The target is a carrier domain-containing protein from Chloroflexota.

Target sequence: MDKQQIVDKVVQTVAEIQEASGRSAVGIGLSTRPVGGLEDFDSLNGVEATVMLSESLGVNIPEDCNPFISKDGKRALSVGEIADTISTYIGSEALVR

Starting binder sequence: EIDFEELLESLEELYGLVDDGEEDLEEAWEKIVDVAENGDDDDEDDRRRFFKYAKKFIRLIRRHYRGVLRRFYRLRRRLR

In silico complex, binder last:
């Protein structure tokens, strides 16, 4: 699975949460930071999005990984950065298997 | 923005809509509360454990309590 496919899934997932919440799903792209950058998209939405991504990508995102936030917990990640993070799990899973 | 109190408050609101939670949901909730009360949100290991338990909790809600999740989102729209 290439990065563009991962980006598309992240955008789709964030959009689904926005629609379920009665919010706009327009304008979500590579530079969007869902947690912190989208109106009312909060940490709980990030948790739910992570669960949804695991299901839609068919990838085991590590149980303790939050791909929406930097490892130090101080910075919200953009869609492009989220996709990079998920790509490392796919690559790491391939190596470990 | 990733402090335990903010996420815990959101999760608590969701859990408060569950009328009759099964034991696995209650156990997941207890673990979230334990990390929030006893953990340090500046500590990477504690943040990872908190997210792990929050993720399990949300997975259970999505799998077995969809009506609760729908109601949660309806209520949040009024909080905007």
């Amino acid at each position: 699975m290439d990065k563009q496919q991962i980006v598309d899934k992240v955008v789709q997932t964030v959009a689904e949460i926005q629609e379920a919440s009665g919010r706009s799903a327009v304008g979500i792209g590579l530079s969007t930071r869902p947690v912190g950058g989208l109106e009312d998209f909060d940490s709980l939405n990030g948790v739910e999005a992570t669960v949804m991504l695991s299901e839609s990508l068919g990838v085991n995102i590590p149980e303790d990984c939050n791909p929406f936030i930097s490892k130090d917990g101080k910075r919200a990640l953009s869609v492009g950065e989220i996709a990079d993070t998920i790509s490392t799990y796919i690559g790491s899973e391939a190596l470990v298997r | 923005e990733i402090d335990f109190e903010e996420l815990l408050e959101s999760l608590e609101e969701l859990y408060g809509l569950v009328d009759d939670g099964e034991e696995d949901l209650e156990e997941a909730w207890e673990k979230i509360v334990d990390v929030a009360e006893n953990g340090d949100d500046d500590d990477e290991d504690d943040r990872r454990r908190f997210f792990k338990y929050a993720k399990k909790f949300i997975r259970l809600i999505r799998r077995h309590y969809r009506g609760v999740l729908r109601r949660f989102y309806r209520l949040r729209r009024r909080l905007r």

Nothing here is measured in a lab: every structure and every effect is a computer prediction.

Round 1 makes two substitutions in the binder, S10V and R47A. S10, on the first helix, rests against the target's L44, while R47, on the third, hydrogen-bonds to the backbone of the target's D72. The pair is expected to hurt binding. V10 still meets L44, but A47 has no steady contact, and the binder's I2, L7 and L11 each lose a hydrophobic contact. That looser packing may be the cost, and the starting design remains the running best.

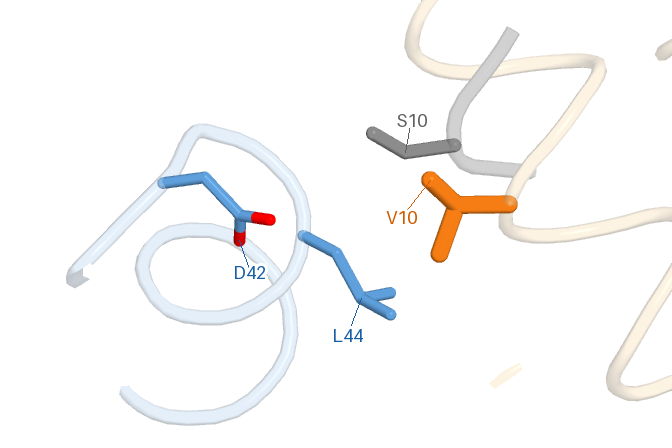
S10V beside the target's D42 and L44, with the old side chain gray, the new one orange and target residues blue. In every panel, a dashed line is a polar contact in that particular model; some don't hold up in repeat predictions, and the text doesn't count them.

Round 2 tries L7W and E44R. The binder's L7 lies against the target's S43, L44 and V47, and its E44 only grazes the target's K71. Binding is predicted to weaken, so neither is kept. W7 retains S43 and V47 but loses L44, and R44 stays marginal. The broad indole ring may fit this patch less well than leucine.

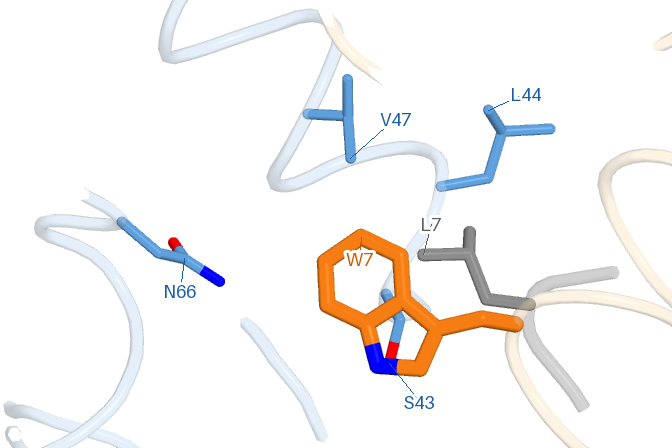
L7W with the target's S43, L44, V47 and N66.

Round 3 combines E1S, A54Q and R76K. E1, at the binder's N-terminus, has no steady partner, A54 touches the target's V47, and R76, on the fourth helix, forms a salt bridge with the target's D42. The set is predicted to be neutral and is not adopted. S1 brushes the target's G73 and K74, Q54 keeps V47, and K76 loses the bridge. Small gains and losses may cancel.

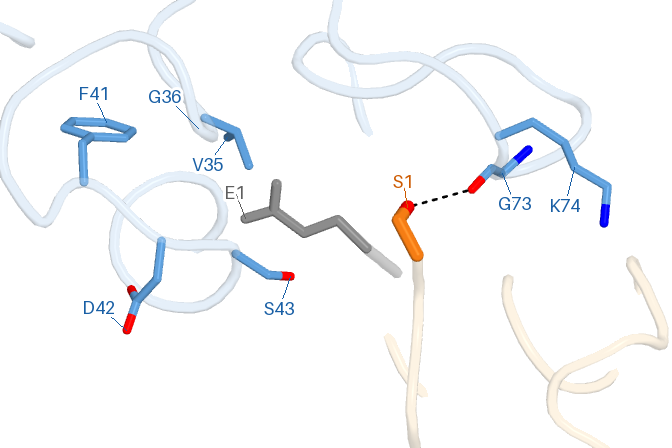
E1S near the target's D42, S43, G73 and K74.

In round 4 the substitutions are L11Y and R48N. The binder's L11 contacts the target's L44, and its R48 makes a salt bridge with the target's D64. Little change in binding is expected, and the running best stands. Y11 still reaches L44 and N48 still touches D64, without the charge pairing, so that bridge seems dispensable. The binder's L7 loses its contacts too, and the structure does not explain why this costs so little.

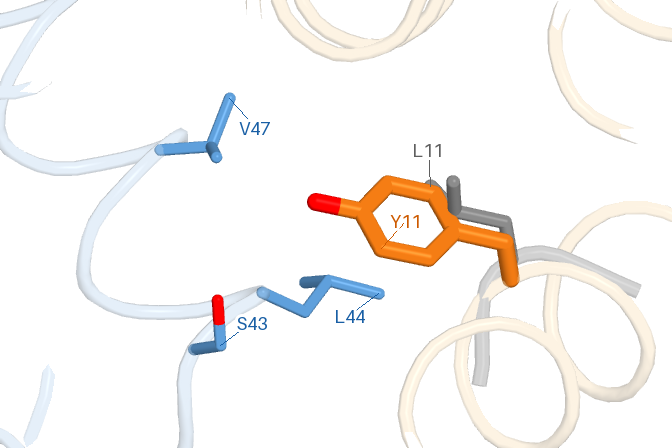
L11Y with the target's S43, L44 and V47.

Round 5 pairs R48D, at the same bridge, with K55W. The binder's K55 lies across the target's T50 and V51 and hydrogen-bonds to the backbone of P62. The predicted effect is again neutral, and both are set aside. D48 puts a negative charge beside the target's D64, while W55 covers T50, V51 and E63. New salt bridges, from binder E44 to target K71 and binder K56 to target E63, may offset the repulsion.

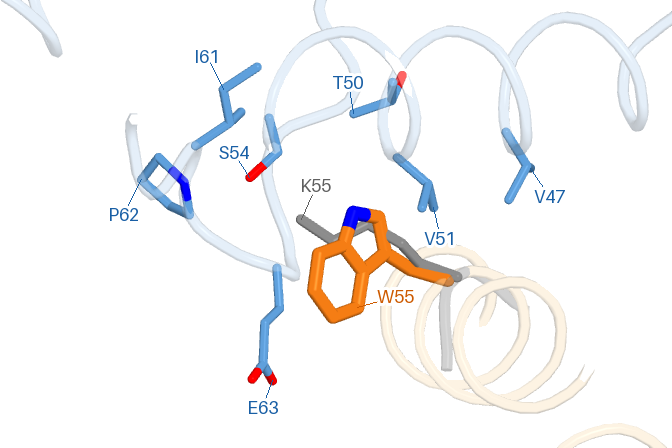
K55W among the target's T50, V51, P62 and E63.

Round 6 returns to E1S, now with D24E on the second helix. Neither original residue has a steady contact with the target. This pair is predicted to be beneficial and enters the running best. S1 hydrogen-bonds to the backbone of the target's G73 and rests against K74, whereas E24 makes no steady contact. An anchored N-terminus is a plausible reason, but E1S is never tested alone and brings no net gain with its partners in round 3.

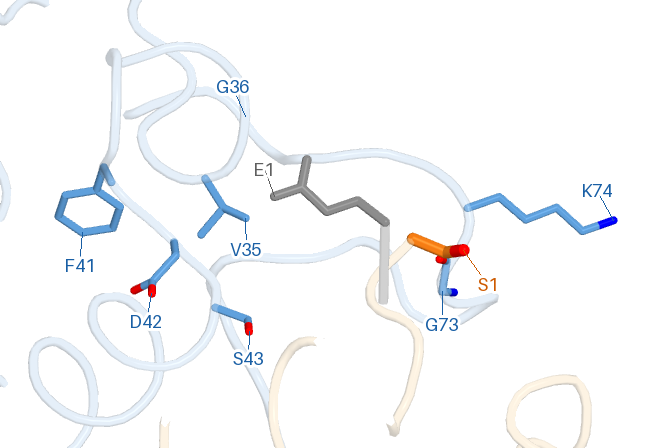
E1S shown with the target's G73, K74 and nearby S43.

Round 7 introduces R47Q and R48Y. In the running best, R47 hydrogen-bonds to the backbone of the target's K71 and D72, and R48 still bridges to D64. The pair is expected neither to help nor to hurt, and the arginines stay. Q47 loses its hold on the target's loop, while Y48 lies against D64. Position 48 has now tolerated three quite different replacements, which suggests that its charge matters little.

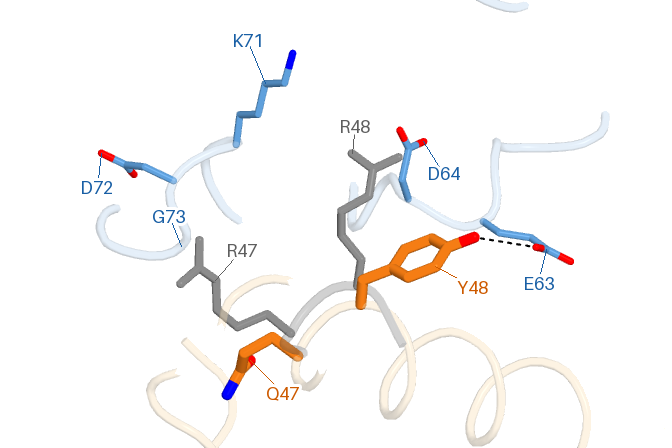
R47Q and R48Y facing the target's D64, K71 and D72.

Round 8 brings E23P, on the second helix, and R80Q, at the C-terminus. Neither old residue steadily touches the target in the running best. The two are predicted to strengthen binding and are carried forward. P23 makes no contact, but Q80 hydrogen-bonds to the backbone of the target's S21 and leans on R23. A neutral amide probably suits the neighborhood of that arginine better than another positive charge, although the proline could contribute indirectly.

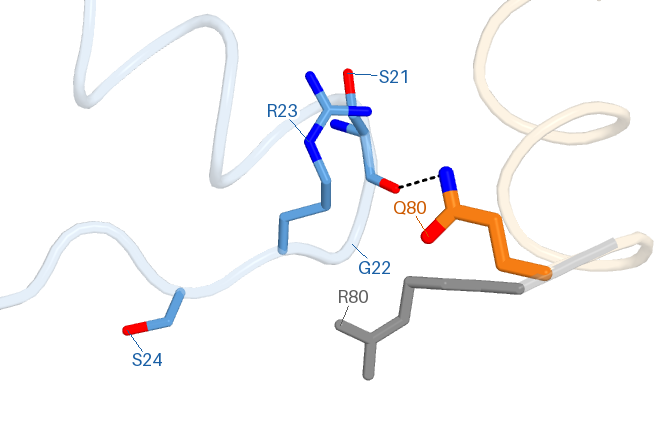
R80Q beside the target's S21, G22, R23 and S24.

Round 9 tests E6T and L7M on the first helix. E6 hydrogen-bonds to the target's S43, despite sitting near the like-charged D42, and L7 covers S43, L44 and V47. The prediction is deleterious, leaving the running best unchanged. T6 has no steady contact, M7 misses V47, and the binder's S10 loses a hydrogen bond it had formed with D42. Threonine may simply be too short to stand in for glutamate.

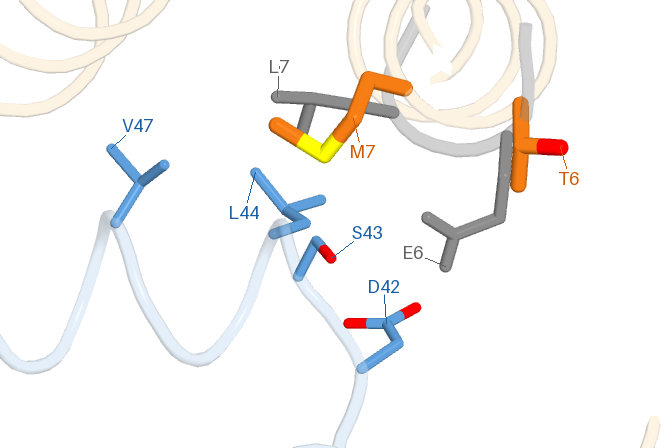
E6T and L7M with the target's D42, S43, L44 and V47.

Round 10 applies S1N, E6L and L11Y. Here S1 only skims the target's G73 and K74, E6 bonds to S43, and L11 touches L44. Together they are expected to hurt, and all are dropped. N1 barely reaches K74, L6 has no steady partner, and Y11 keeps L44 while the binder's L7 again loses its contacts. Since L11Y belongs to a neutral pair in round 4, the missing bond at position 6 is a reasonable suspect.

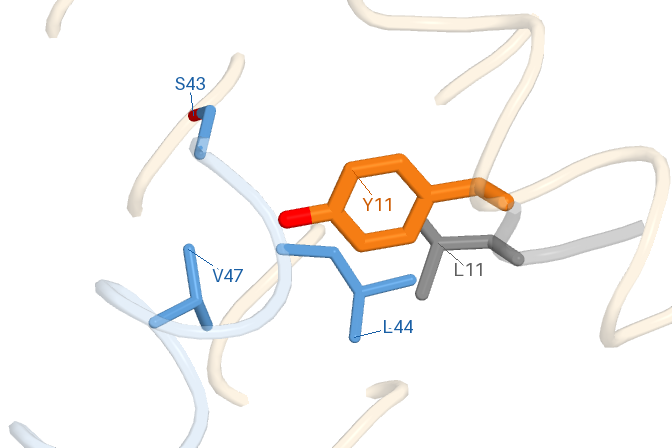
L11Y next to the target's S43, L44 and V47.

Round 11 makes E6K, S10A and R76Y. E6 bonds to the target's S43, S10 bonds to D42 and touches L44, and R76 forms its salt bridge with D42. Binding is predicted to weaken greatly, and the set is discarded. K6 and Y76 have no steady contacts, A10 scarcely meets L44, and the binder's Y73 and R77 lose contacts at the target's A20 and S21. Removing several polar links around D42 and S43 at once probably unsettles the wider interface.

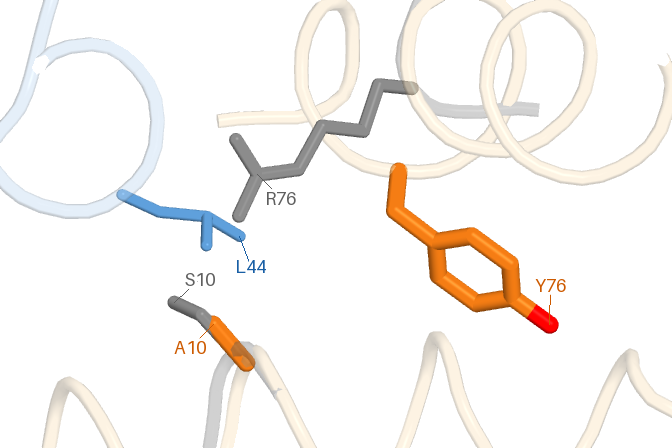
S10A and R76Y with the target's L44, the old binder laid onto the new pose.

Round 12 couples E6D with I58Y. E6 has its bond to the target's S43, and I58, on the third helix, nestles among the target's L44, V47, E48 and V51. The pair is predicted to be deleterious and is not retained. D6 keeps the charge but loses the bond, suggesting that reach matters. Y58 gains a hydrogen bond to E48 but gives up L44, and the binder's R62 loses its salt bridge to E48, so the larger ring may disturb its neighbors.

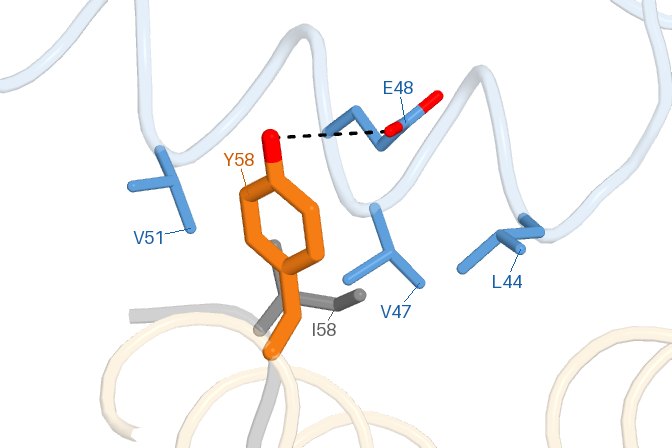
I58Y among the target's L44, V47, E48 and V51.

Round 13 makes two conservative substitutions, S10N and R77K. S10 contacts the target's D42 and L44, while R77 hydrogen-bonds to the backbone of A20 and lies along S21 and G22. They are expected to hurt badly, and the running best holds. N10 keeps both contacts, but K77 only brushes the target's R23, and the binder's E6 loses S43. Lysine may be unable to replace arginine's flat, multi-donor guanidinium group, though the two substitutions are not separated.

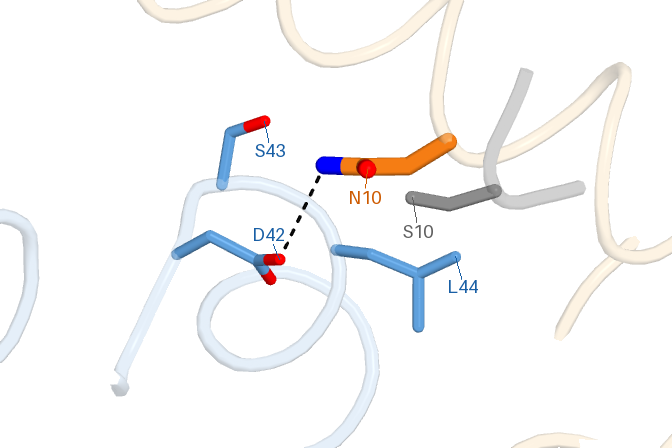
S10N with the target's D42, S43 and L44.

In round 14, L11I and F72H alter two binder residues that both press on the target's L44. Weaker binding is predicted, so both are rejected. I11 and H72 hardly touch L44, and the binder's E6 and S10 lose their hydrogen bonds. A β-branched side chain and a smaller, more polar ring probably cover this leucine less well.

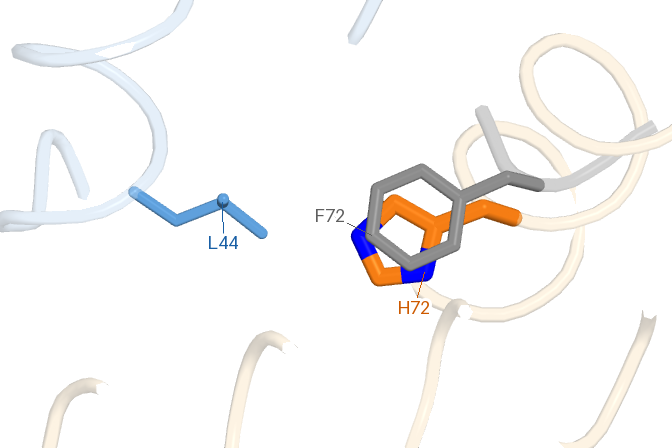
F72H beside the target's L44.

Round 15 tries L7I and K55R. L7 spans the target's S43, L44 and V47, while K55 now touches V51 and E63 and bonds to the backbone of I61 and P62. This combination is expected to hurt and is left behind. R55 adds contact with T50 and a bond to the backbone of E63, yet I7 retains only S43. The lost hydrophobic packing is the likelier cause, as all three replacements of L7 shed part of it and appear in designs predicted to be weaker.

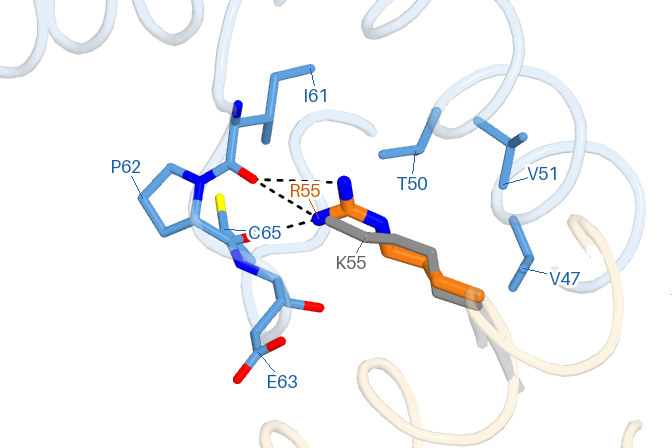
K55R with the target's T50, V51, I61, P62 and E63.

Round 16 combines V35I, K55V and K56R. The binder's V35 and K56 have no steady target contacts, and K55 holds the backbone of the target's I61 and P62. The trio is predicted to strengthen binding and joins the running best. I35 makes no contact, and V55 gives up the backbone bonds, only grazing V47, V51 and E63. R56, however, forms a salt bridge with the target's E63, and the binder's F51 and R77 each add packing. These gains may outweigh the lost bonds, though no single substitution can take the credit.

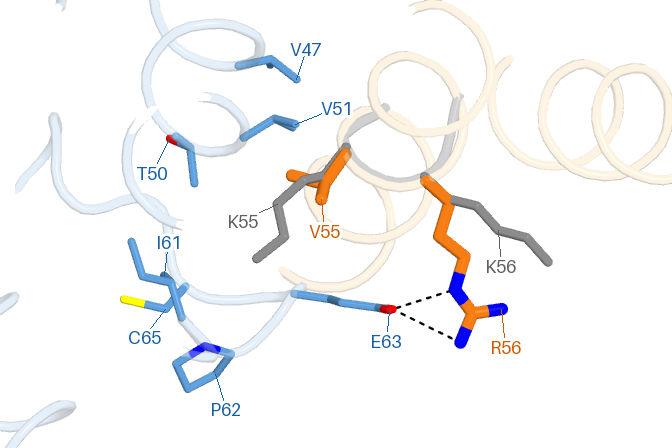
K55V and K56R near the target's V47, V51, P62 and E63.

The design from round 16 is the best overall, with a confidently modelled interface and much stronger predicted binding than the start. It carries E1S, E23P, D24E, V35I, K55V, K56R and R80Q.

Final binder sequence: SIDFEELLESLEELYGLVDDGEPELEEAWEKIVDIAENGDDDDEDDRRRFFKYAVRFIRLIRRHYRGVLRRFYRLRRRLQ

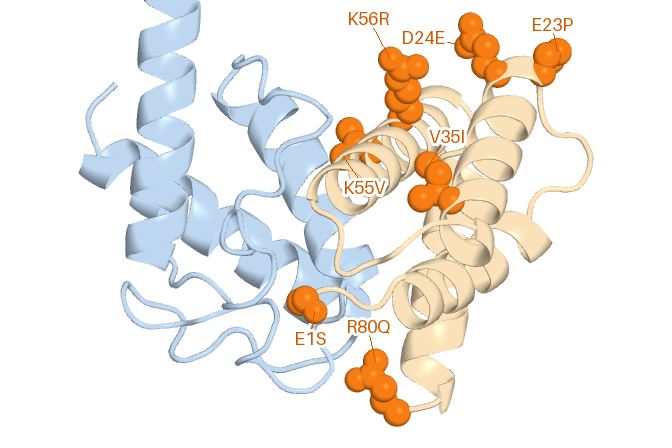
The final complex, with the target pale blue, the binder pale orange and side chains that differ from the start as orange spheres.

The predictions favor a binder that covers the target's L44, V47 and V51 with well-fitted hydrophobic side chains: leucines at binder positions 7 and 11, isoleucine at 58 and phenylalanine at 72. F51 and Y73, never varied, add broad contacts on either side.

Around that center, they favor glutamate at 6 to reach the target's S43, serine at 10 and arginine at 76 for D42, and arginine at 77 for the backbone of A20. The binder's R56 and R59 pair with the target's E63, and R62 with E48 and E55. Neutral polar ends, S1 and Q80, meet the target's backbone at G73 and S21. Position 48 is permissive, and position 55 does not seem to need its hydrogen bonds.

The changes to avoid, judging from substitutions made in combination, are those that uncover the target's L44, put a bulky ring at binder position 58, strip the polar links to D42 and S43, or trade the binder's R77 for lysine.